The starting design was a nanobody of 120 residues, modelled against a largely helical surface of the tail tape measure chaperone protein from Caudoviricetes.

Target sequence: MKKQTKSFSIDLIIDGKKRKFTKKGVKVKTMRSILKYYRDMEEMTEAMARGEKVDDLAVLDSMIVLLVEIFEMPEVTFEAIENSIELEDISTILENILGTIMGVDESKEA

Starting nanobody: EVQLVESGGGLVQPGGSLTLSCAASGFTFSLSFMAWYRQAPGKKRELVAGVLFMRFLFYMDSVKGRFTISRDNAKNSVYLQMNSLRAEDTAVYYCAAKDLGSENSRKLYWGQGTLVTVSS

The two are predicted to dock like this:
């Protein structure tokens, strides 16, 4: 039985103030982007296993672009995410949101 | 500055289990590819398992279904659960890290290694 759709949130600094943005579910177009992100990261992981160079900036940009698409809100912009989220937190924030969207218990991931 | 410290190696009988641990410091752990490599005497060092971020996993074919890599970003640690051990798993196991958050993302950092011996 699939899990019920849960809401997910992101905290951003907008005009110097902390704001929380909450959403539930995504459109089909966004799910395509999520699945492409998973495929791209799996391919990158295999490339790293082979000792191949990866593009760090492309990885960071892809995470931010996906967050912008997921929220689909005027305030949730590439720049707002870049300026609000610490480098050490971005991958965890995105992957927790993706886990919620996909209905996967994150305790089963590793 | 970067430190990787392995533990958990030892002598174990065929069919047994071990858990390897690696404590990491000196880099942005959550933006890292963390991996276990191994090197048996007279053989090249080989990638055993890896994890990118929280969930993108890699396993060499011979260990699939027997070994599980996991990471705990809150503790800056990566683990290798090794089950159904075989004599051919005997090797020095190395924790390795590739830090995607640094300008030198091609550099692979290495621990000192922990010996796993699978023998009757």
């Amino acid at each position: 039985m699939k899990k019920q759709t849960k809401s997910f949130s992101i905290d951003l600094i907008i005009d110097g103030k902390k704001r929380k943005f909450t959403k539930k579910g995504v459109k089909v177009k966004t799910m395509r982007s999520i699945l492409k992100y998973y495929r791209d990261m799996e391919e990158m992981t295999e490339a790293m296993a082979r000792g191949e160079k990866v593009d760090d900036l492309a990885v960071l940009d892809s995470m931010i672009v996906l967050l912008v698409e997921i929220f689909e809100m005027p305030e949730v912009t590439f720049e707002a995410i870049e300026n609000s989220i610490e480098l050490e937190d971005i991958s965890t924030i995105l992957e927790n949101i993706l886990g919620t969207i996909m209905g996967v218990d994150e305790s089963k991931e590793a | 500055e970067v430190q990787l410290v392995e533990s958990g190696g030892g002598l174990v009988q065929p069919g047994g289990s071990l858990t390897l641990s690696c404590a990491a410091s000196g880099f942005t752990f959550s933006l890292s590819f963390m991996a276990w490599y191994r090197q048996a005497p007279g053989k090249k060092r080989e990638l055993v398992a890896g994890v990118l971020f929280m969930r993108f996993l890699f396993y060499m074919d011979s260990v699939k279904g027997r070994f599980t890599i996991s990471r705990d970003n809150a503790k800056n640690s990566v683990y290798l659960q090794m089950n159904s051990l075989r004599a051919e798993d005997t090797a020095v196991y190395y924790c390795a890290a590739k830090d995607l958050g640094s300008e030198n993302s091609r550099k692979l950092y290495w621990g000192q290694g922990t010996l796993v011996t699978v023998s009757s």

Numbering runs sequentially along each chain and follows no antibody scheme. Every structure and outcome here reflects a computed view of the interface, not a laboratory measurement.

CDR1 lay against target Leu87, Glu88 and Ser91, with binder Phe33 reaching target Met48. CDR2 spread its mostly hydrophobic side chains along the target helix from Tyr38 to Ala49, and also met target Val59, Met63, Glu95 and Glu109. The binder's framework Leu47 rested on target Ala49, while CDR3 touched a target loop at Lys53 and Asp56.

## Variant 1: position 54

With methionine 54 changed to glycine in CDR2, the binder was predicted to grip the target about as well as before. The methionine had packed against target Glu95 and hydrogen-bonded to it through the backbone. Glycine only grazed that residue, but binder Arg55 now leaned on it, perhaps compensating. The starting design stayed in place.

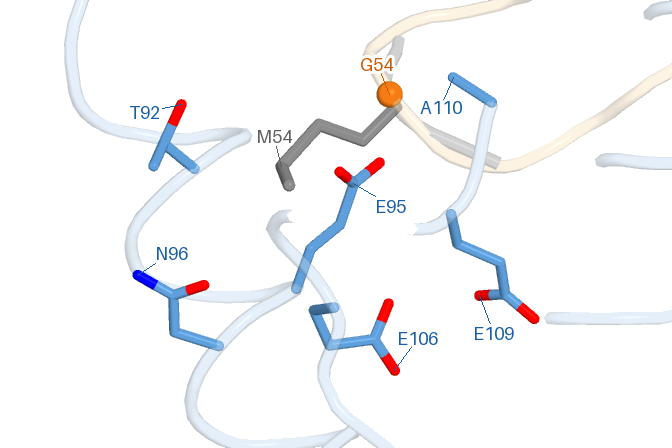
Methionine 54 (gray) to glycine (orange), with target residues including Thr92, Glu95 and Glu109 in blue. Here and below, any dashes link polar atoms that lie close in one sampled model; the text counts only contacts that most of the models share.

## Variant 2: position 54

On changing methionine 54 to proline, predicted affinity held steady. Proline kept no lasting hold on target Glu95 or its neighbours, while binder Phe33 picked up target Ala49 and binder Leu100 met target Asp56. Methionine stayed, although its contacts appeared dispensable.

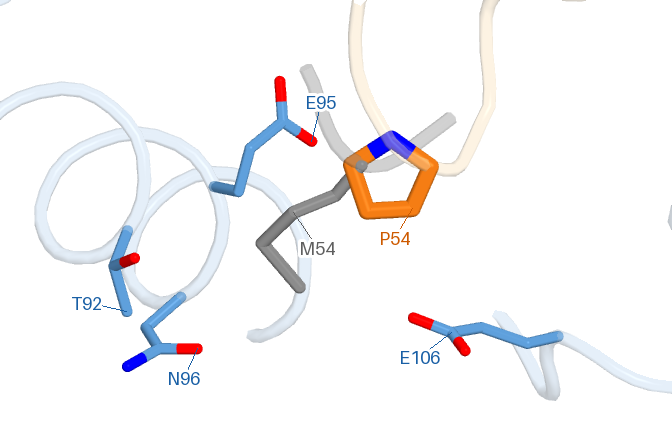
Methionine 54 to proline, near target Thr92, Glu95 and Asn96.

## Variant 3: position 58

For phenylalanine 58 to tyrosine, also in CDR2, computed affinity was flat. Either ring sat on target Ala49, and the added hydroxyl found no partner. Nearby, binder Arg55 gained packing on target Tyr38 and binder Phe56 on target Glu42, without evident benefit. The edit was not kept.

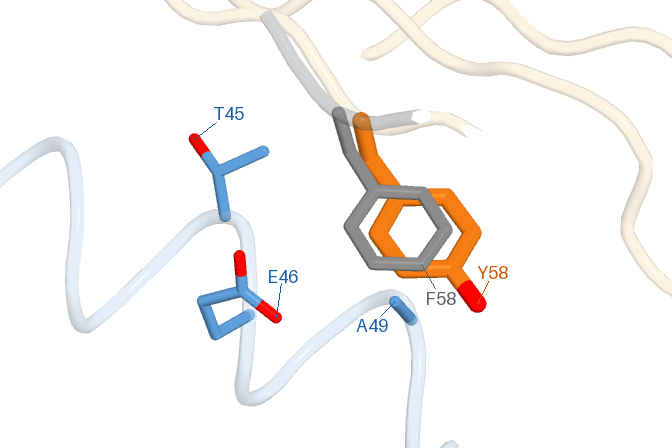
Phenylalanine 58 to tyrosine, beside target Thr45, Glu46 and Ala49.

## Variant 4: position 106

Against the starting design, the arginine 106 to aspartate variant was predicted to be the stronger binder. This CDR3 arginine had lain against target Lys53, putting like charges together. Aspartate kept the packing and formed a salt bridge, so the gain plausibly came from exchanging repulsion for attraction. This became the best design so far.

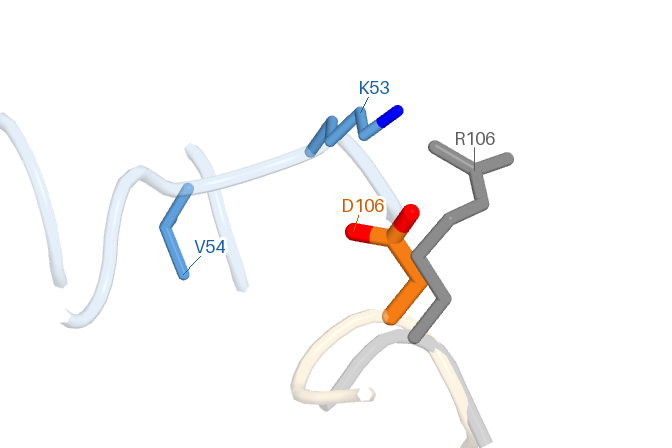
Arginine 106 to aspartate, with target Lys53 and Val54.

## Variant 5: position 56

When it came to phenylalanine 56 to tyrosine in CDR2, modelled binding stayed where it was. The ring held on to target Tyr38 and Met41, left Tyr37, and gained packing and a hydrogen bond with Glu95. That glutamate also formed a salt bridge with binder Arg55 but lost its bond to the backbone of binder Met54. The exchanges may have cancelled, and phenylalanine was retained.

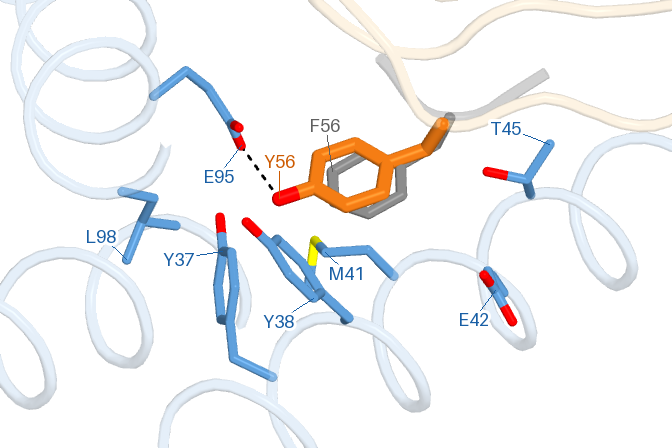
Phenylalanine 56 to tyrosine, among target Tyr37, Tyr38, Met41 and Glu95.

## Variant 6: position 58

The predicted effect of phenylalanine 58 to histidine was favorable for binding. Histidine preserved the contact with target Ala49 and also packed against and hydrogen-bonded to target Glu46. Its ring nitrogens were presumably better placed for that carboxylate than the tyrosine hydroxyl had been. His58 was carried forward with Asp106.

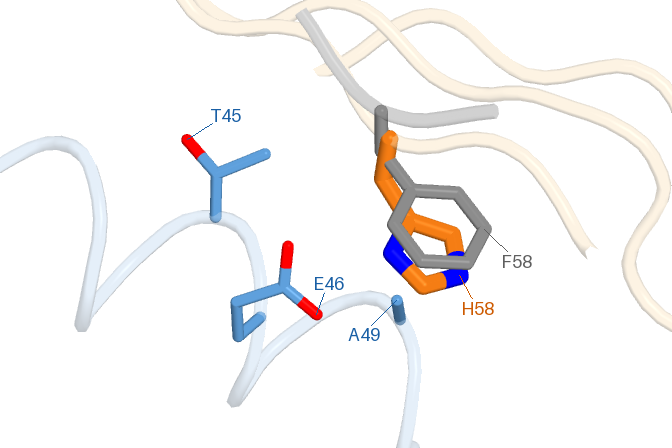
Phenylalanine 58 to histidine, beside target Thr45, Glu46 and Ala49.

## Variant 7: position 101

With glycine 101 changed to phenylalanine in CDR3, the predicted grip was about the same. Glycine had only brushed target Leu87, whereas phenylalanine lay across target Asp56, Val59, Leu60 and Leu87 and made a backbone hydrogen bond to Asp56. The contacts do not explain why this brought no gain. Glycine stayed.

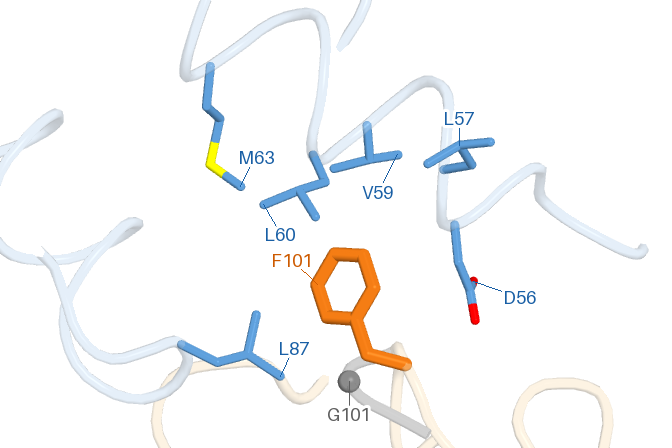
Glycine 101 to phenylalanine, with target Asp56, Val59, Leu60 and Leu87.

## Variant 8: position 53

When the binder carried phenylalanine 53 to tyrosine in CDR2, its predicted affinity fell. Both rings touched target Val59, Met63 and Ser91, but the salt bridge between binder Asp106 and target Lys53 disappeared. A longer, more polar side chain may fit this largely hydrophobic patch poorly. The edit was dropped.

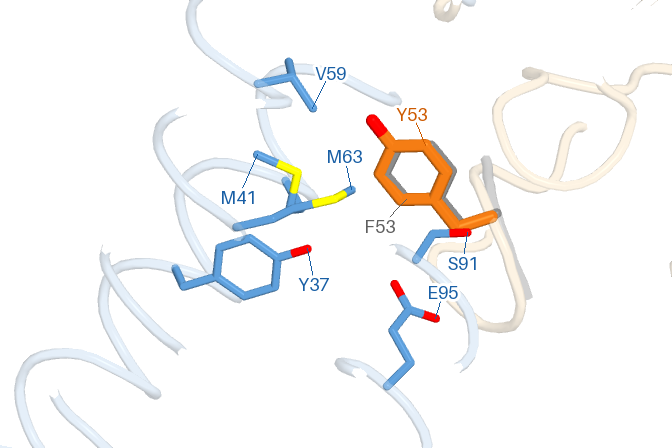
Phenylalanine 53 to tyrosine, near target Val59, Met63 and Ser91.

## Variant 9: position 30

For serine 30 to arginine in CDR1, computed affinity went down. Serine had hydrogen-bonded to the backbone of target Glu88 and, through its own backbone, to target Ser91. Arginine lost these bonds and merely skimmed the surface, probably being too long for such a close approach. Serine was retained.

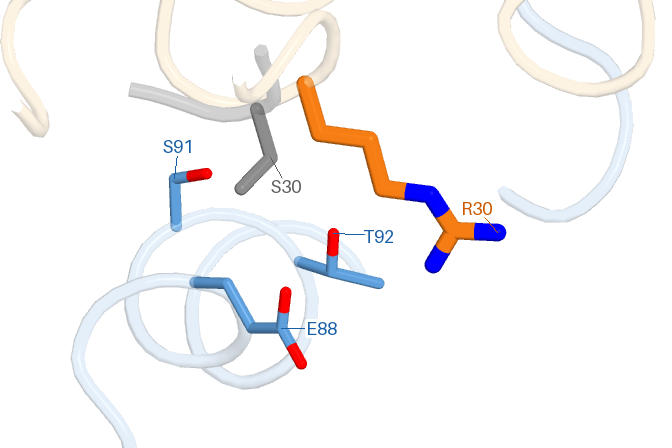
Serine 30 to arginine, with target Glu88, Ser91 and Thr92.

## Variant 10: position 52

Compared with the best design so far, the leucine 52 to methionine variant was predicted to be the weaker binder. This CDR2 residue still touched target Thr45 and Met48 but traded Met44 for Met41. That trade alone does not explain the loss, though branched leucine may seat more firmly than flexible methionine. Leucine stayed.

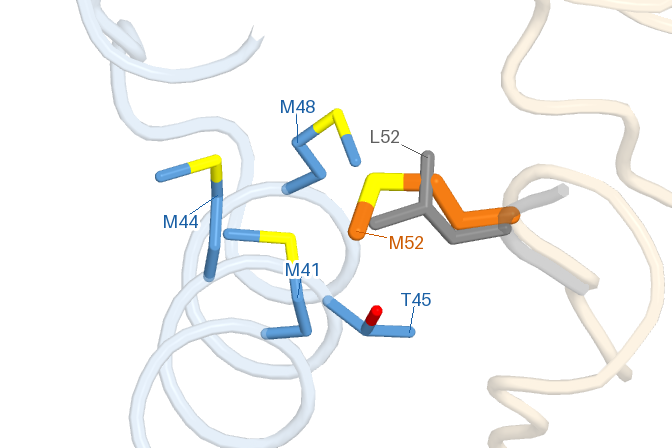
Leucine 52 to methionine, along target Met41, Met44, Thr45 and Met48.

## Variant 11: position 98

As for lysine 98 to arginine in CDR3, modelled binding improved. Lysine had rested against target Met48, while arginine hydrogen-bonded to the backbone of target Glu52 in the adjoining loop. A guanidinium group is well suited to backbone carbonyls, which may account for the gain, although binder Phe53 also picked up target Met41. Arg98 joined His58 and Asp106.

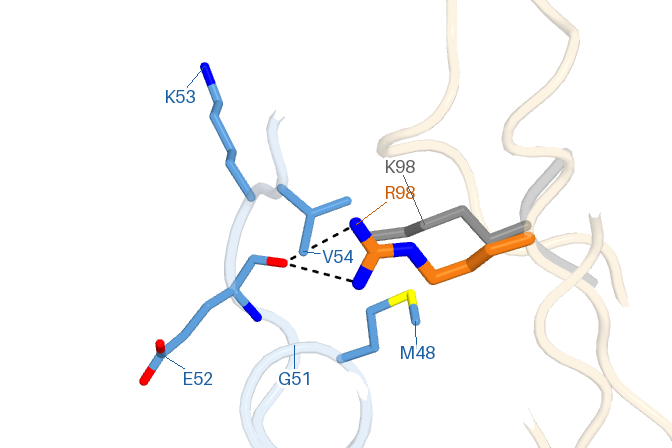
Lysine 98 to arginine, near target Met48, Gly51 and Glu52.

## Variant 12: position 56

The predicted effect of phenylalanine 56 to asparagine was strongly unfavorable. Asparagine kept target Met41 and hydrogen-bonded to target Glu95 but lost target Tyr38, and binder Asp106 lost its salt bridge. New contacts from binder Phe33 to target Thr45 and Ala49, and from binder Arg55 to the Glu95 backbone, did not compensate. Since tyrosine had been tolerated here, the missing aromatic ring was the likely cause. The edit was discarded.

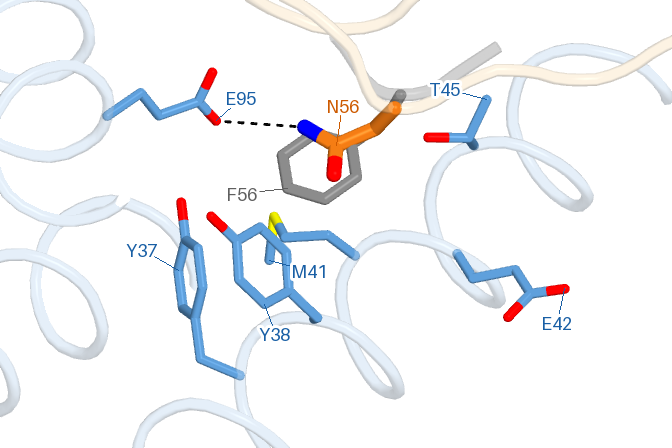
Phenylalanine 56 to asparagine, among target Tyr38, Met41 and Glu95.

## Variant 13: position 54

With methionine 54 changed to isoleucine, the binder was expected to hold the target about equally well. Isoleucine still touched target Glu95, without the backbone hydrogen bond or the packing on target Thr92. Binder Leu31 gained target Met63, and binder Phe53 lost target Met41. The position again looked permissive, and methionine remained.

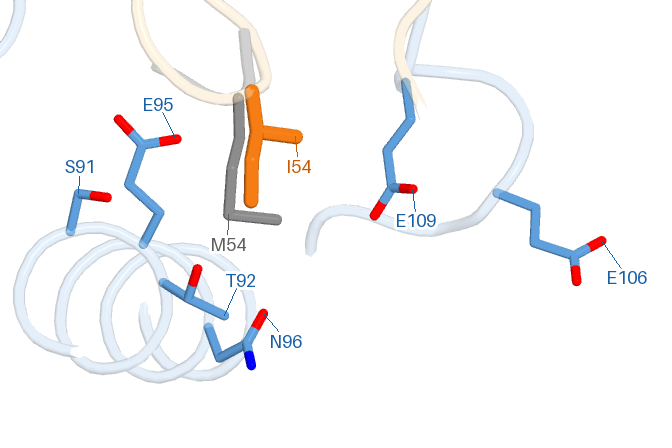
Methionine 54 to isoleucine, near target Ser91, Thr92 and Glu95.

## Variant 14: position 30

On changing serine 30 to aspartate, predicted affinity held steady. Aspartate kept the backbone bond to target Ser91 and hydrogen-bonded to target Thr92 in place of Glu88. Unlike arginine, it was apparently short enough to preserve the close approach. Binder Leu31 gained target Met63, while binder Asp106 lost its salt bridge. Serine stayed.

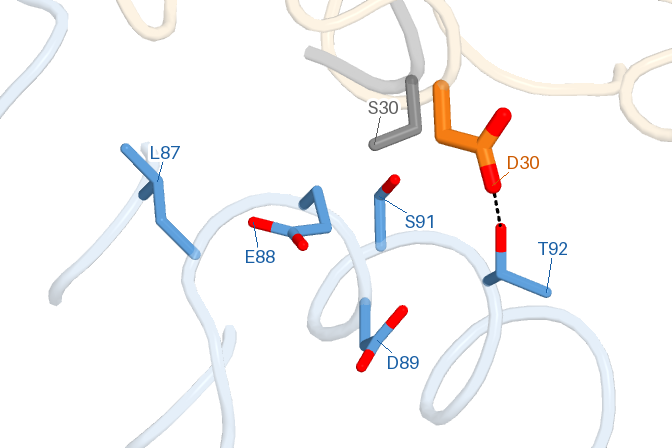
Serine 30 to aspartate, with target Glu88, Ser91 and Thr92.

## Variant 15: position 53

For phenylalanine 53 to leucine, computed affinity went up. Leucine kept target Val59 but gave up Met41, Met63 and Ser91, so its own contacts do not explain the gain. The smaller side chain may have let its neighbours settle: binder Leu52 shifted from target Met44 to Met41, and binder Leu100 reached target Val59. The edit was carried forward.

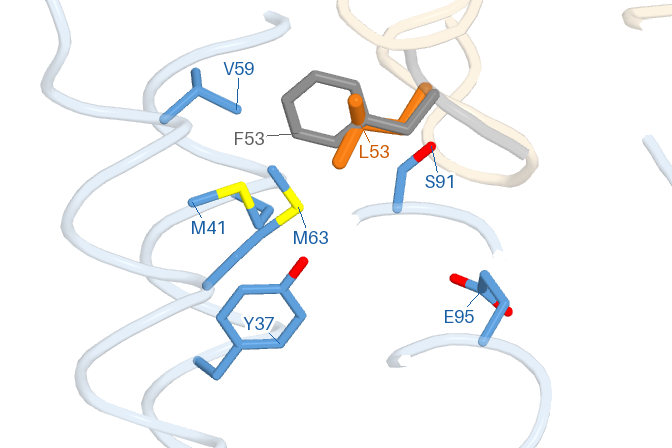
Phenylalanine 53 to leucine, near target Met41, Val59, Met63 and Ser91.

## Variant 16: position 101

Against the best design so far, the glycine 101 to phenylalanine variant was predicted to be the weaker binder. Glycine had scarcely reached target Leu57 and Leu87. The ring met target Asp56 and Leu60, but without its earlier backbone bond, and binder Arg98 lost the packing it had by then on target Met48. With Arg98 and Leu53 present, a previously neutral bulk was perhaps harder to accommodate. Glycine was retained.

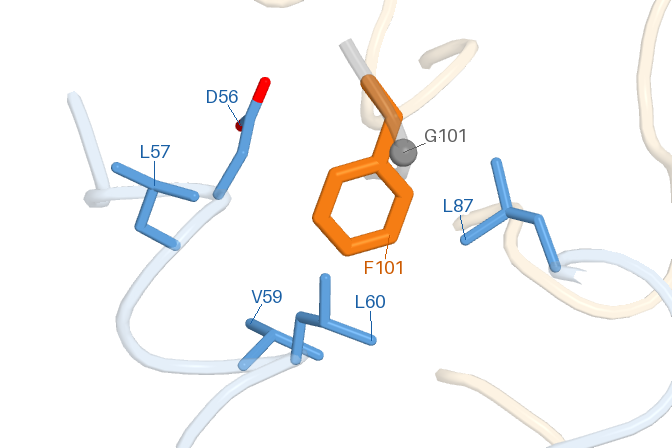
Glycine 101 to phenylalanine, near target Asp56, Leu57, Leu60 and Leu87.

## The resulting design

The best design overall combined phenylalanine 53 to leucine, phenylalanine 58 to histidine, lysine 98 to arginine and arginine 106 to aspartate. It was predicted to bind far better than the start, with a confidently modelled interface.

Final nanobody: EVQLVESGGGLVQPGGSLTLSCAASGFTFSLSFMAWYRQAPGKKRELVAGVLLMRFLHYMDSVKGRFTISRDNAKNSVYLQMNSLRAEDTAVYYCAARDLGSENSDKLYWGQGTLVTVSS

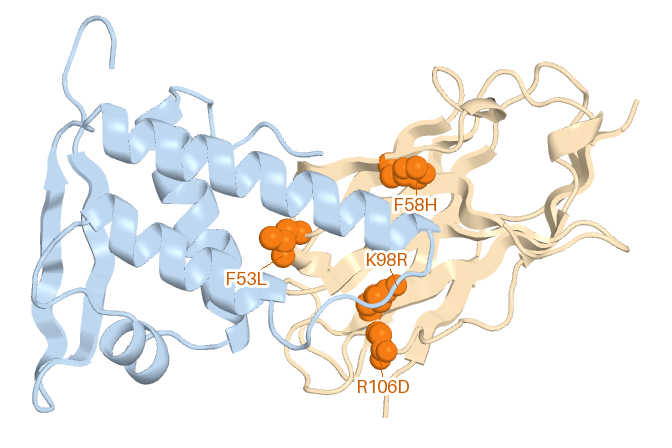
The whole final complex, with the target pale blue, the binder pale orange and side chains that differ from the start as orange spheres.

The predictions favored a hydrophobic CDR2 against the target's helices. That meant an aromatic ring at binder position 56 for target Tyr38 and Met41, leucine over methionine at 52 for target Thr45 and Met48, and leucine over either aromatic at 53 for target Val59. Binder position 54 tolerated every replacement tried.

Around that core, they favored well-placed polar groups on the binder: a short hydrogen-bonding residue at 30 near target Ser91, histidine at 58 for target Glu46, arginine at 98 for the backbone of target Glu52, and aspartate at 106 beside target Lys53. The salt bridge there came and went and was absent from the final model, so avoiding a positive charge may matter more than forming the pair.

The predictions argued against arginine at binder position 30, tyrosine at 53 and, above all, losing the ring at 56. Nor did they reward contact for its own sake, since phenylalanine at 101 touched more of the target than glycine and was at best neutral.